Researcher: The target is bacterial small ribosomal subunit protein uS15: MTKKAEELKMHEKDTGSSEVQIALLTGKIETLSAHIKQFKKDKHSSVGLLRAVNRRKKLLEYLKKNKFDSYKNVLTQLNLRK

The starting design is a 91-residue minibinder: QKKLKKMIKILKKMIKEYDEKEKSEEEKEIIKDLKDILDRLEDIQEDYDEVANLSEEDDPELFKLLEKDLKIVSNFLIEQAKELIKKLKSQ

Here is the predicted structure of the unmutated complex.
């Protein structure tokens, strides 16, 4: 029971969660990027933007290592966005 | 990257020159903000160097995405530095 439950939890947690987080971070990056261009005195938004960029970078590196087909699909879609 | 390195050089020079002077409280605050920006720009330069090592030839799509991200952040900080430099010189 314990061993099988752990295997199910790992697969359920790993199913598409990185891709979802990348999509959410991409939206956050776009929102913060637009915000800092409009409100140049907001020091705190640049910190949040850099954190979101670095977190997305780490998730992409994870996909590259562990889910290469998903990585290529996600990366192509991200580079097609304006 | 050229802009980033140029601004880092400018900030280091200006901060060194202004550290030797007697300064008003407003000038002290501006210099503190410029030092913070310099630290952040140097962190971004390290990220640029890491990205170049990881992906420019081997994974150009990843390099393009990451370079774009870092350019957005660095350009924002460079513009903030330019505004503060103008303010400092007008003192």
């Amino acid at each position: 029971m314990t061993k099988k439950a752990e295997e199910l939890k790992m697969h359920e947690k790993d199913t598409g969660s990185s891709e979802v987080q990348i999509a959410l971070l991409t939206g956050k990056i776009e929102t913060l990027s637009a915000h800092i261009k409009q409100f140049k005195k907001d020091k705190h938004s640049s910190v949040g933007l850099l954190r979101a960029v670095n977190r997305r970078k780490k998730l992409l590196e994870y996909l590259k290592k562990n889910k290469f087909d998903s990585y290529k699909n996600v990366l192509t879609q991200l580079n097609l966005r304006k | 990257q050229k802009k980033l390195k140029k601004m880092i050089k400018i900030l280091k020079k200006m901060i060194k020159e202004y550290d030797e002077k007697e300064k008003s409280e407003e000038e002290k605050e501006i210099i503190k903000d410029l030092k913070d920006i310099l630290d952040r720009l140097e962190d971004i330069q390290e990220d640029y160097d890491e990205v170049a090592n990881l992906s420019e030839e081997d994974d150009p799509e990843l390099f393009k995405l990451l370079e774009k991200d870092l350019k957005i952040v660095s350009n924002f900080l460079i513009e903030q530095a330019k505004e503060l430099i103008k303010k400092l010189k007008s003192q």

Where do they meet?

Modeller: Every structure and outcome here is a model's prediction, plausible but unconfirmed by measurement. The binder lays helices 2 and 3 against a mostly helical surface that mixes hydrophobic and positively charged residues. On helix 3, L62 and L65 cover the target's L75, V73 meets its L49 and L50, and F76 rests against its I36. The binder's D33, E50, D59 and D69 form salt bridges with the target's K43, K57, K64 and R56, respectively.

Researcher: Call the best design so far the reference. What does D69F/L70Q, on helix 3, do?

Modeller: It scores far below the starting design. D69 pairs with the target's R56, while L70 only grazes its L50. The variant has no reliable placement, but phenylalanine cannot make that salt bridge, a plausible cost.

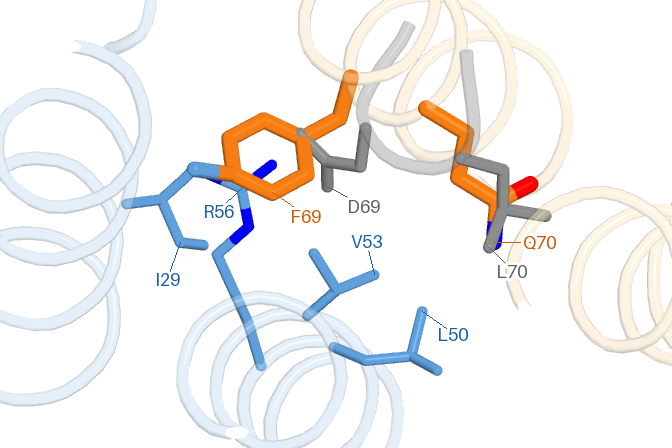
D69F/L70Q near target I29, L50, V53 and R56, with old side chains gray, new ones orange and target residues blue. Here and below, any dashes link polar atoms that lie close in one sampled model; the description keeps to bonds found in a majority of the models.

Researcher: And D43E/D47N, on helix 2?

Modeller: Predicted affinity rises, and this becomes the reference. Neither aspartate engages the target much. The longer E43 reaches the target's L50 and hydrogen-bonds to its N54, while N47 hydrogen-bonds to its K57. Either mutation could be responsible.

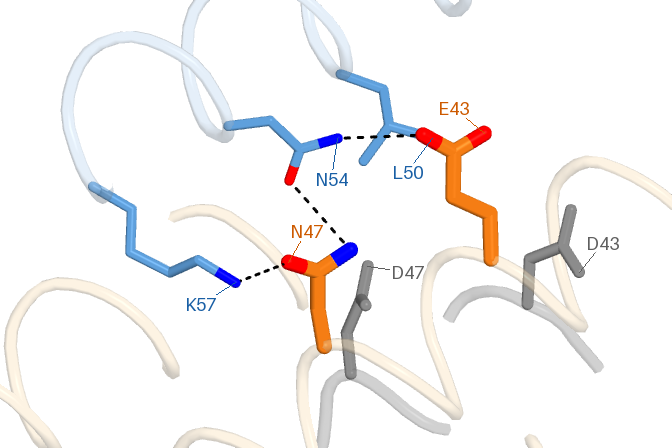
D43E/D47N beside target L50, N54 and K57.

Researcher: What about L65F/K68F/Q80K, on helix 3?

Modeller: Predicted affinity falls sharply. In the reference, L65 sits among the target's R56, L75 and L78, K68 leans on its K82, and Q80 hydrogen-bonds to its K40 backbone. The new arrangement is uncertain. A lysine beside target K40 may be repelled, but the three effects cannot be separated.

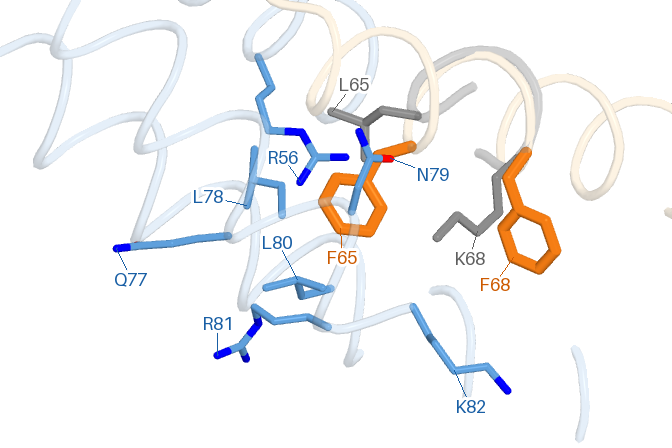
L65F/K68F overlaid on the earlier design's pose, near target R56, L78, N79 and K82.

Researcher: How does E43M/V73T fare?

Modeller: It scores below the reference. M43 loses the glutamate's contacts with target L50 and N54. On helix 3, T73 touches target L50 where valine touches L49. Both the lost hydrogen bond and a hydroxyl among leucines could hurt.

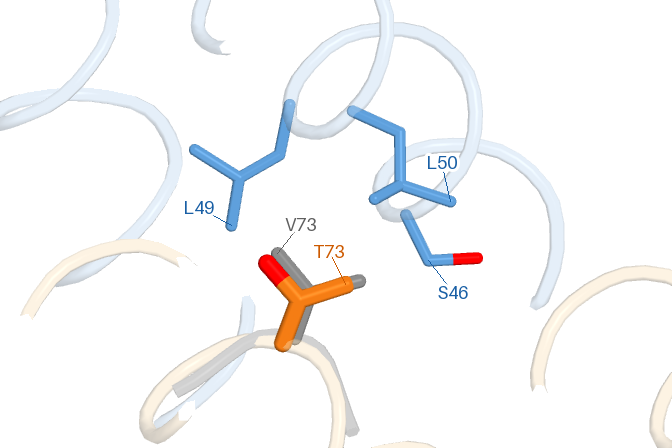
V73T beside target S46, L49 and L50.

Researcher: And L65H/L66T/K68M?

Modeller: It is predicted to bind much more weakly, with no dependable pose. The original leucines cover the target's L75, L78 and K57, so polar replacements probably weaken the packing. The effect of changing K68, next to target K82, is unresolved.

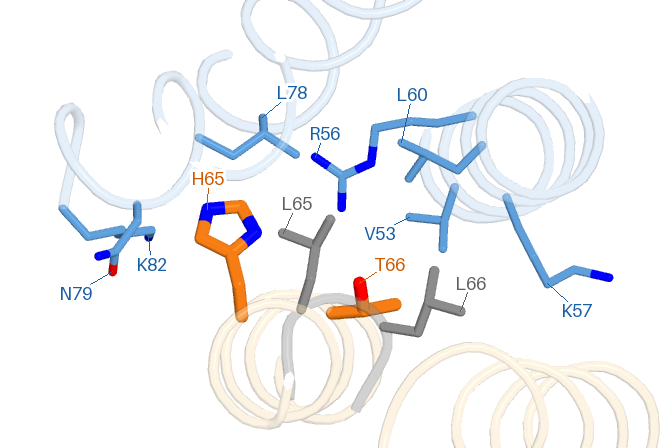
L65H/L66T near target R56, K57, L60 and L78.

Researcher: What happens with V51W/E61L?

Modeller: Predicted affinity falls. On helix 2, W51 presses against target K57, which valine only brushes. On helix 3, L61 still touches target L75 but loses a backbone hydrogen bond with its N79. The added packing apparently doesn't compensate.

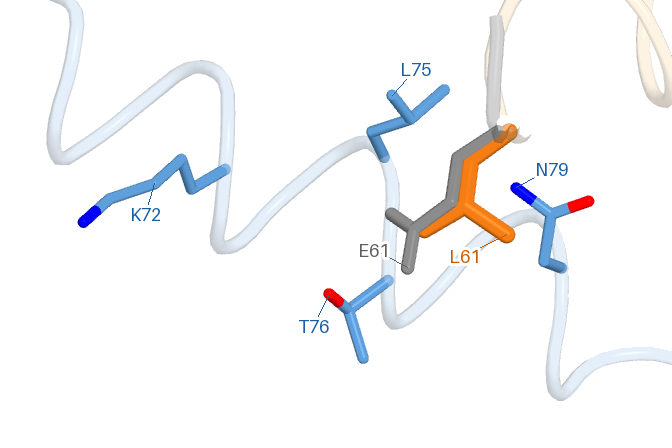
E61L beside target K72, L75, T76 and N79.

Researcher: What about E61S/L65M?

Modeller: This trial scores below the reference. The short S61 gives up target L75 and hardly reaches its N79, while M65 keeps target L78 but loses R56 and L75. Uncovering that patch probably outweighs a new contact between binder I72 and target K37.

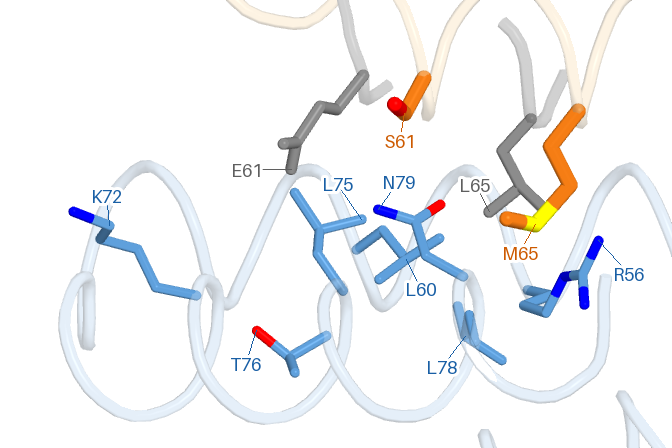
E61S/L65M near target R56, L75, L78 and N79.

Researcher: And D69L/F76I/Q80E, along helix 3?

Modeller: Predicted affinity falls a long way, and the binder cannot be placed with confidence. Leucine cannot replace D69's salt bridge to target R56. The other mutations put at risk F76's packing against target I36, K40, K43 and S46, and Q80's hydrogen bond.

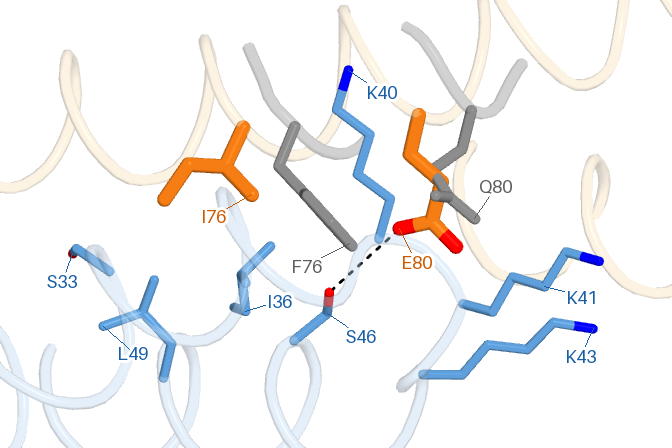
F76I/Q80E near target I36, K40, K43 and S46.

Researcher: How does D33R/E43Y/L62M/D69E compare?

Modeller: It is predicted to bind more weakly. Y43 preserves the contacts with target L50 and N54, M62 adds the target's K57 and L60, and E69 pairs with its R56 and K82. On helix 2, however, R33 replaces a salt bridge to target K43 with adjacent positive charges, a likely but unisolated cause.

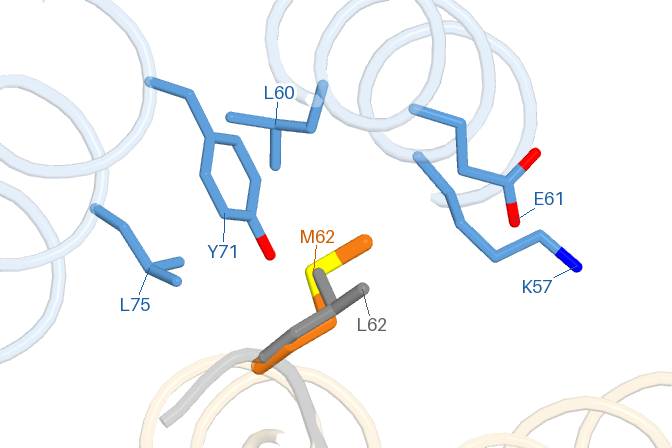
L62M among target K57, L60, Y71 and L75.

Researcher: What does L62I/K68W do?

Modeller: It scores below the reference. I62 still touches target L75, and W68 still touches target K82, so the contacts don't explain the drop.

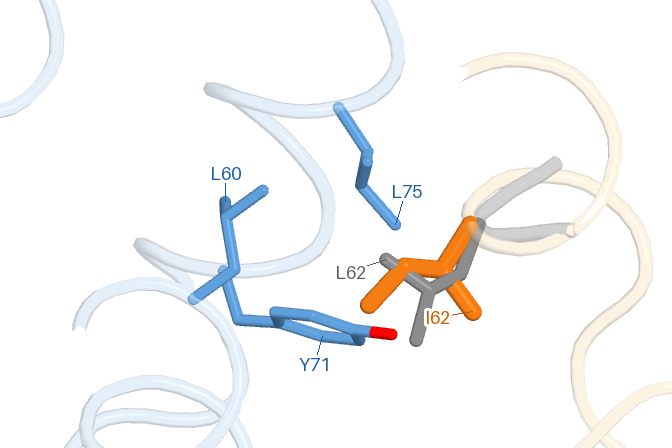
L62I beside target L60, Y71 and L75.

Researcher: And N47S/E61L/L65Y/D69A?

Modeller: Predicted affinity falls steeply, leaving no trustworthy pose. The replaced residues hydrogen-bond to target K57 and N79, cover its L75 and pair with its R56. Losing D69's charge is again a suspect, though one of several.

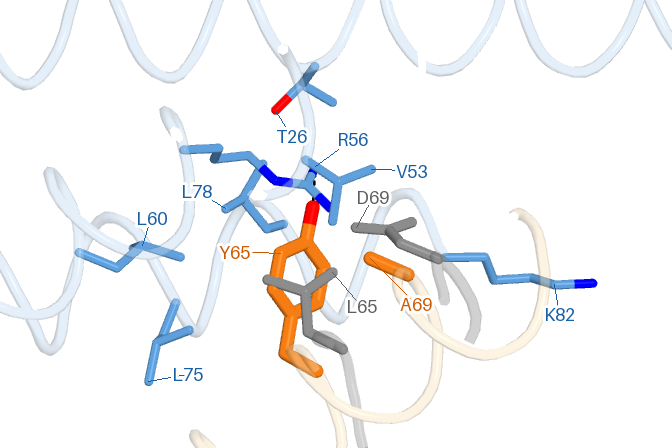
L65Y/D69A near target V53, R56, L75 and L78.

Researcher: What about D69E/I72Y?

Modeller: It scores far below the reference. E69 keeps the salt bridge to target R56 but leaves its V53, and Y72 stays on its S33. Elsewhere, binder E43, L65 and F76 lose packing against target L50, R56 and S46, respectively. The larger side chains may shift the whole interface, so keeping the charge seems insufficient.

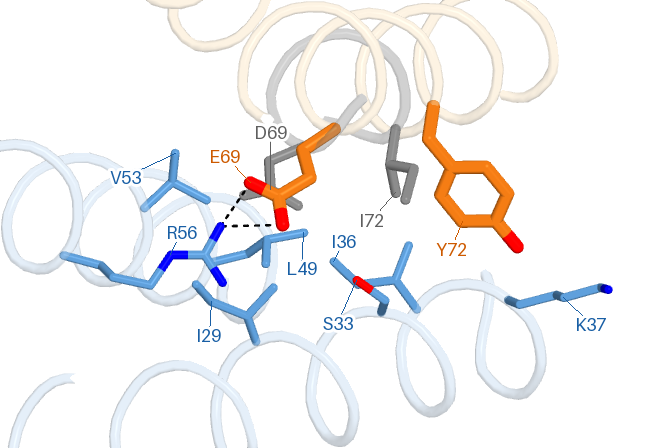
D69E/I72Y near target S33, V53 and R56.

Researcher: How does L65F/K68G/F76L fare?

Modeller: It is predicted to bind more tightly and becomes the reference. F65 keeps the leucine's partners and adds target L60 and K82, while G68 nearly lets go of that lysine. L76 settles against target I36 and K37, leaving K40, K43 and S46. The ring at 65 may fill its patch better with no side chain at 68. L65F also appears in the much lower-scoring L65F/K68F/Q80K, so its companions evidently matter.

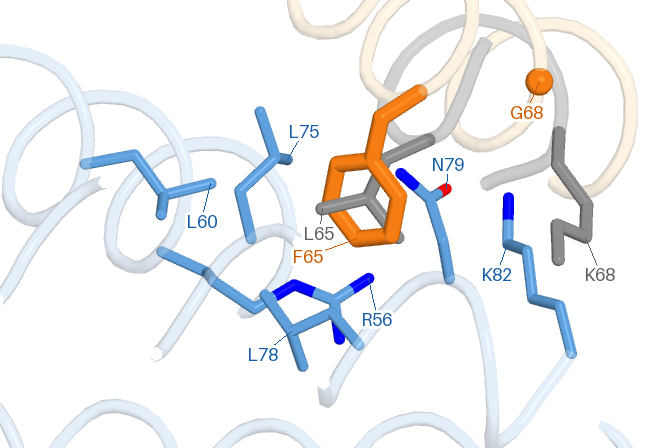
L65F/K68G among target R56, L60, L75, L78 and K82.

Researcher: And L54M/L76V?

Modeller: Predicted affinity falls. On helix 2, M54 makes fuller contact with target E61, but V76 retains only target I36, losing K37. Binder E43 and Q80 also lose packing against target L50 and K40. Valine may be too short here.

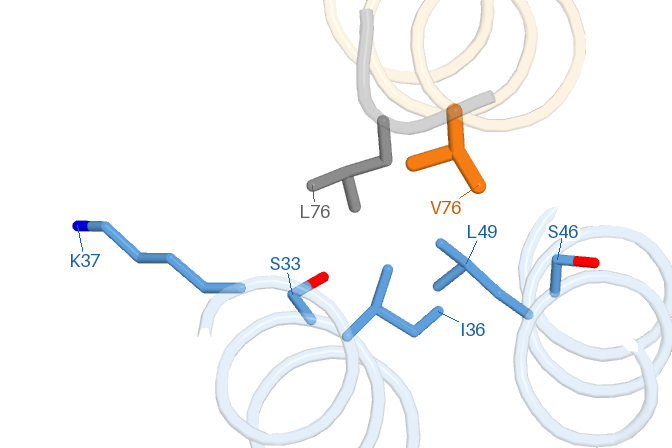
L76V beside target S33, I36 and K37.

Researcher: What does K64E/I72M, on helix 3, do?

Modeller: It scores above the reference, and both mutations are kept. I72 only skims target S33, whereas the longer, flexible M72 reaches the target's hydrophobic L49. Binder position 64 has no stable contact either way, though a negative charge may suit this basic surface.

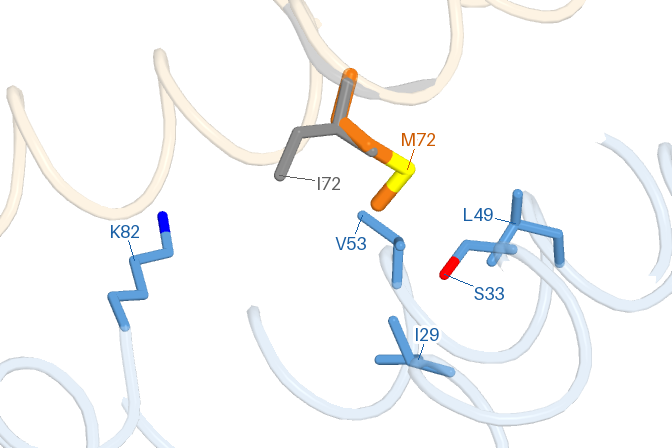
I72M near target S33, L49 and V53.

Researcher: What about R40M/L54Y/L70F/E83D?

Modeller: Predicted affinity rises, giving a new reference. On helix 2, M40 adds target V47 to L50, and Y54 both rests on and hydrogen-bonds to target E61, which leucine scarcely reaches. On helix 3, F70 gains contact with target K57, while D83, like the glutamate, just brushes its K40. Broader nonpolar packing probably helps, but no single mutation can be credited.

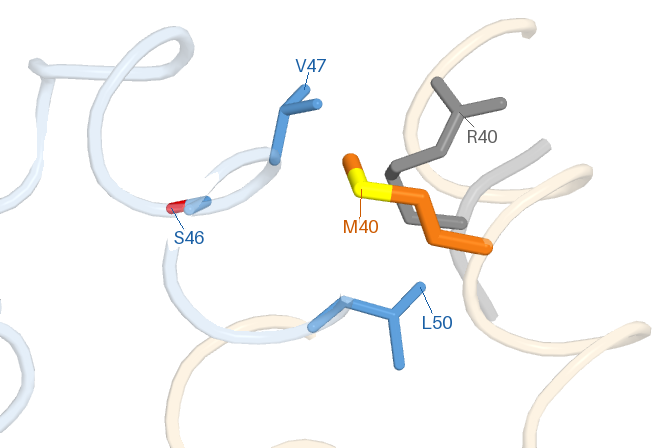
R40M beside target S46, V47 and L50.

Researcher: And I44V/E79D?

Modeller: It scores about level with the reference, which stays. On helix 2, the smaller V44 mostly withdraws from target L50, and binder V73 loses that contact too. D79 grazes target K40, where glutamate has no lasting contact. New packing by binder M40, E43 and D59 may offset the losses.

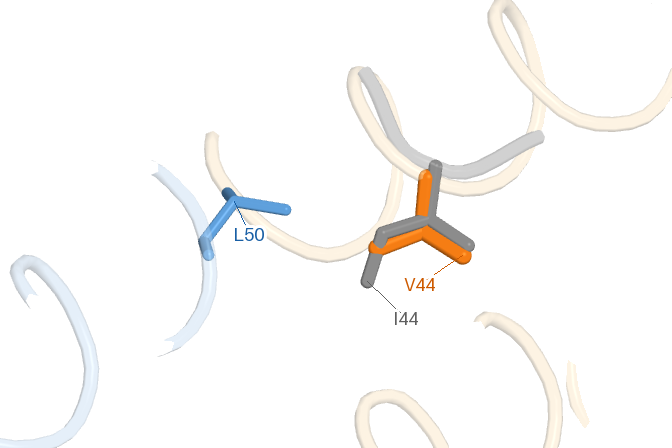
I44V beside target L50.

Researcher: Which design is best overall?

Modeller: The one carrying R40M/D43E/D47N/L54Y/K64E/L65F/K68G/L70F/I72M/F76L/E83D. It scores far above the start and has a confidently predicted interface: QKKLKKMIKILKKMIKEYDEKEKSEEEKEIIKDLKDILDMLEEIQENYDEVANYSEEDDPELFEFLEGDFKMVSNLLIEQAKDLIKKLKSQ

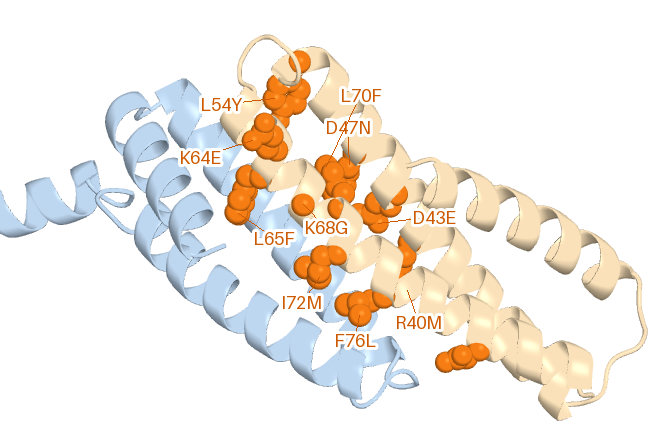
The final complex, with the target pale blue, the binder pale orange and side chains that differ from the start as orange spheres.

Researcher: So what does this target want from a binder?

Modeller: The predictions favor a hydrophobic face along helix 3: L62 and F65 on the target's L75 patch, with glycine at binder position 68; L66 and F70 against its K57; M72 and V73 on its L49; and L76 against its I36 and K37. On helix 2, M40 and I44 cover target L50.

Around that face, they favor acidic side chains at binder positions 33, 36, 50, 59, 61 and 69, paired with the target's lysines and R56. Binder E43 and N47 add hydrogen bonds to target N54, Y54 to its E61, and Q80 to its K40 backbone and S46.

They disfavor designs with positive charge at binder positions 33 or 80, polar replacements at 65, 66 or 73, β-branched residues at 62 or 76, or any tested replacement of the binder's E61 or D69. Every trial combines mutations, so these single-position preferences remain inferences.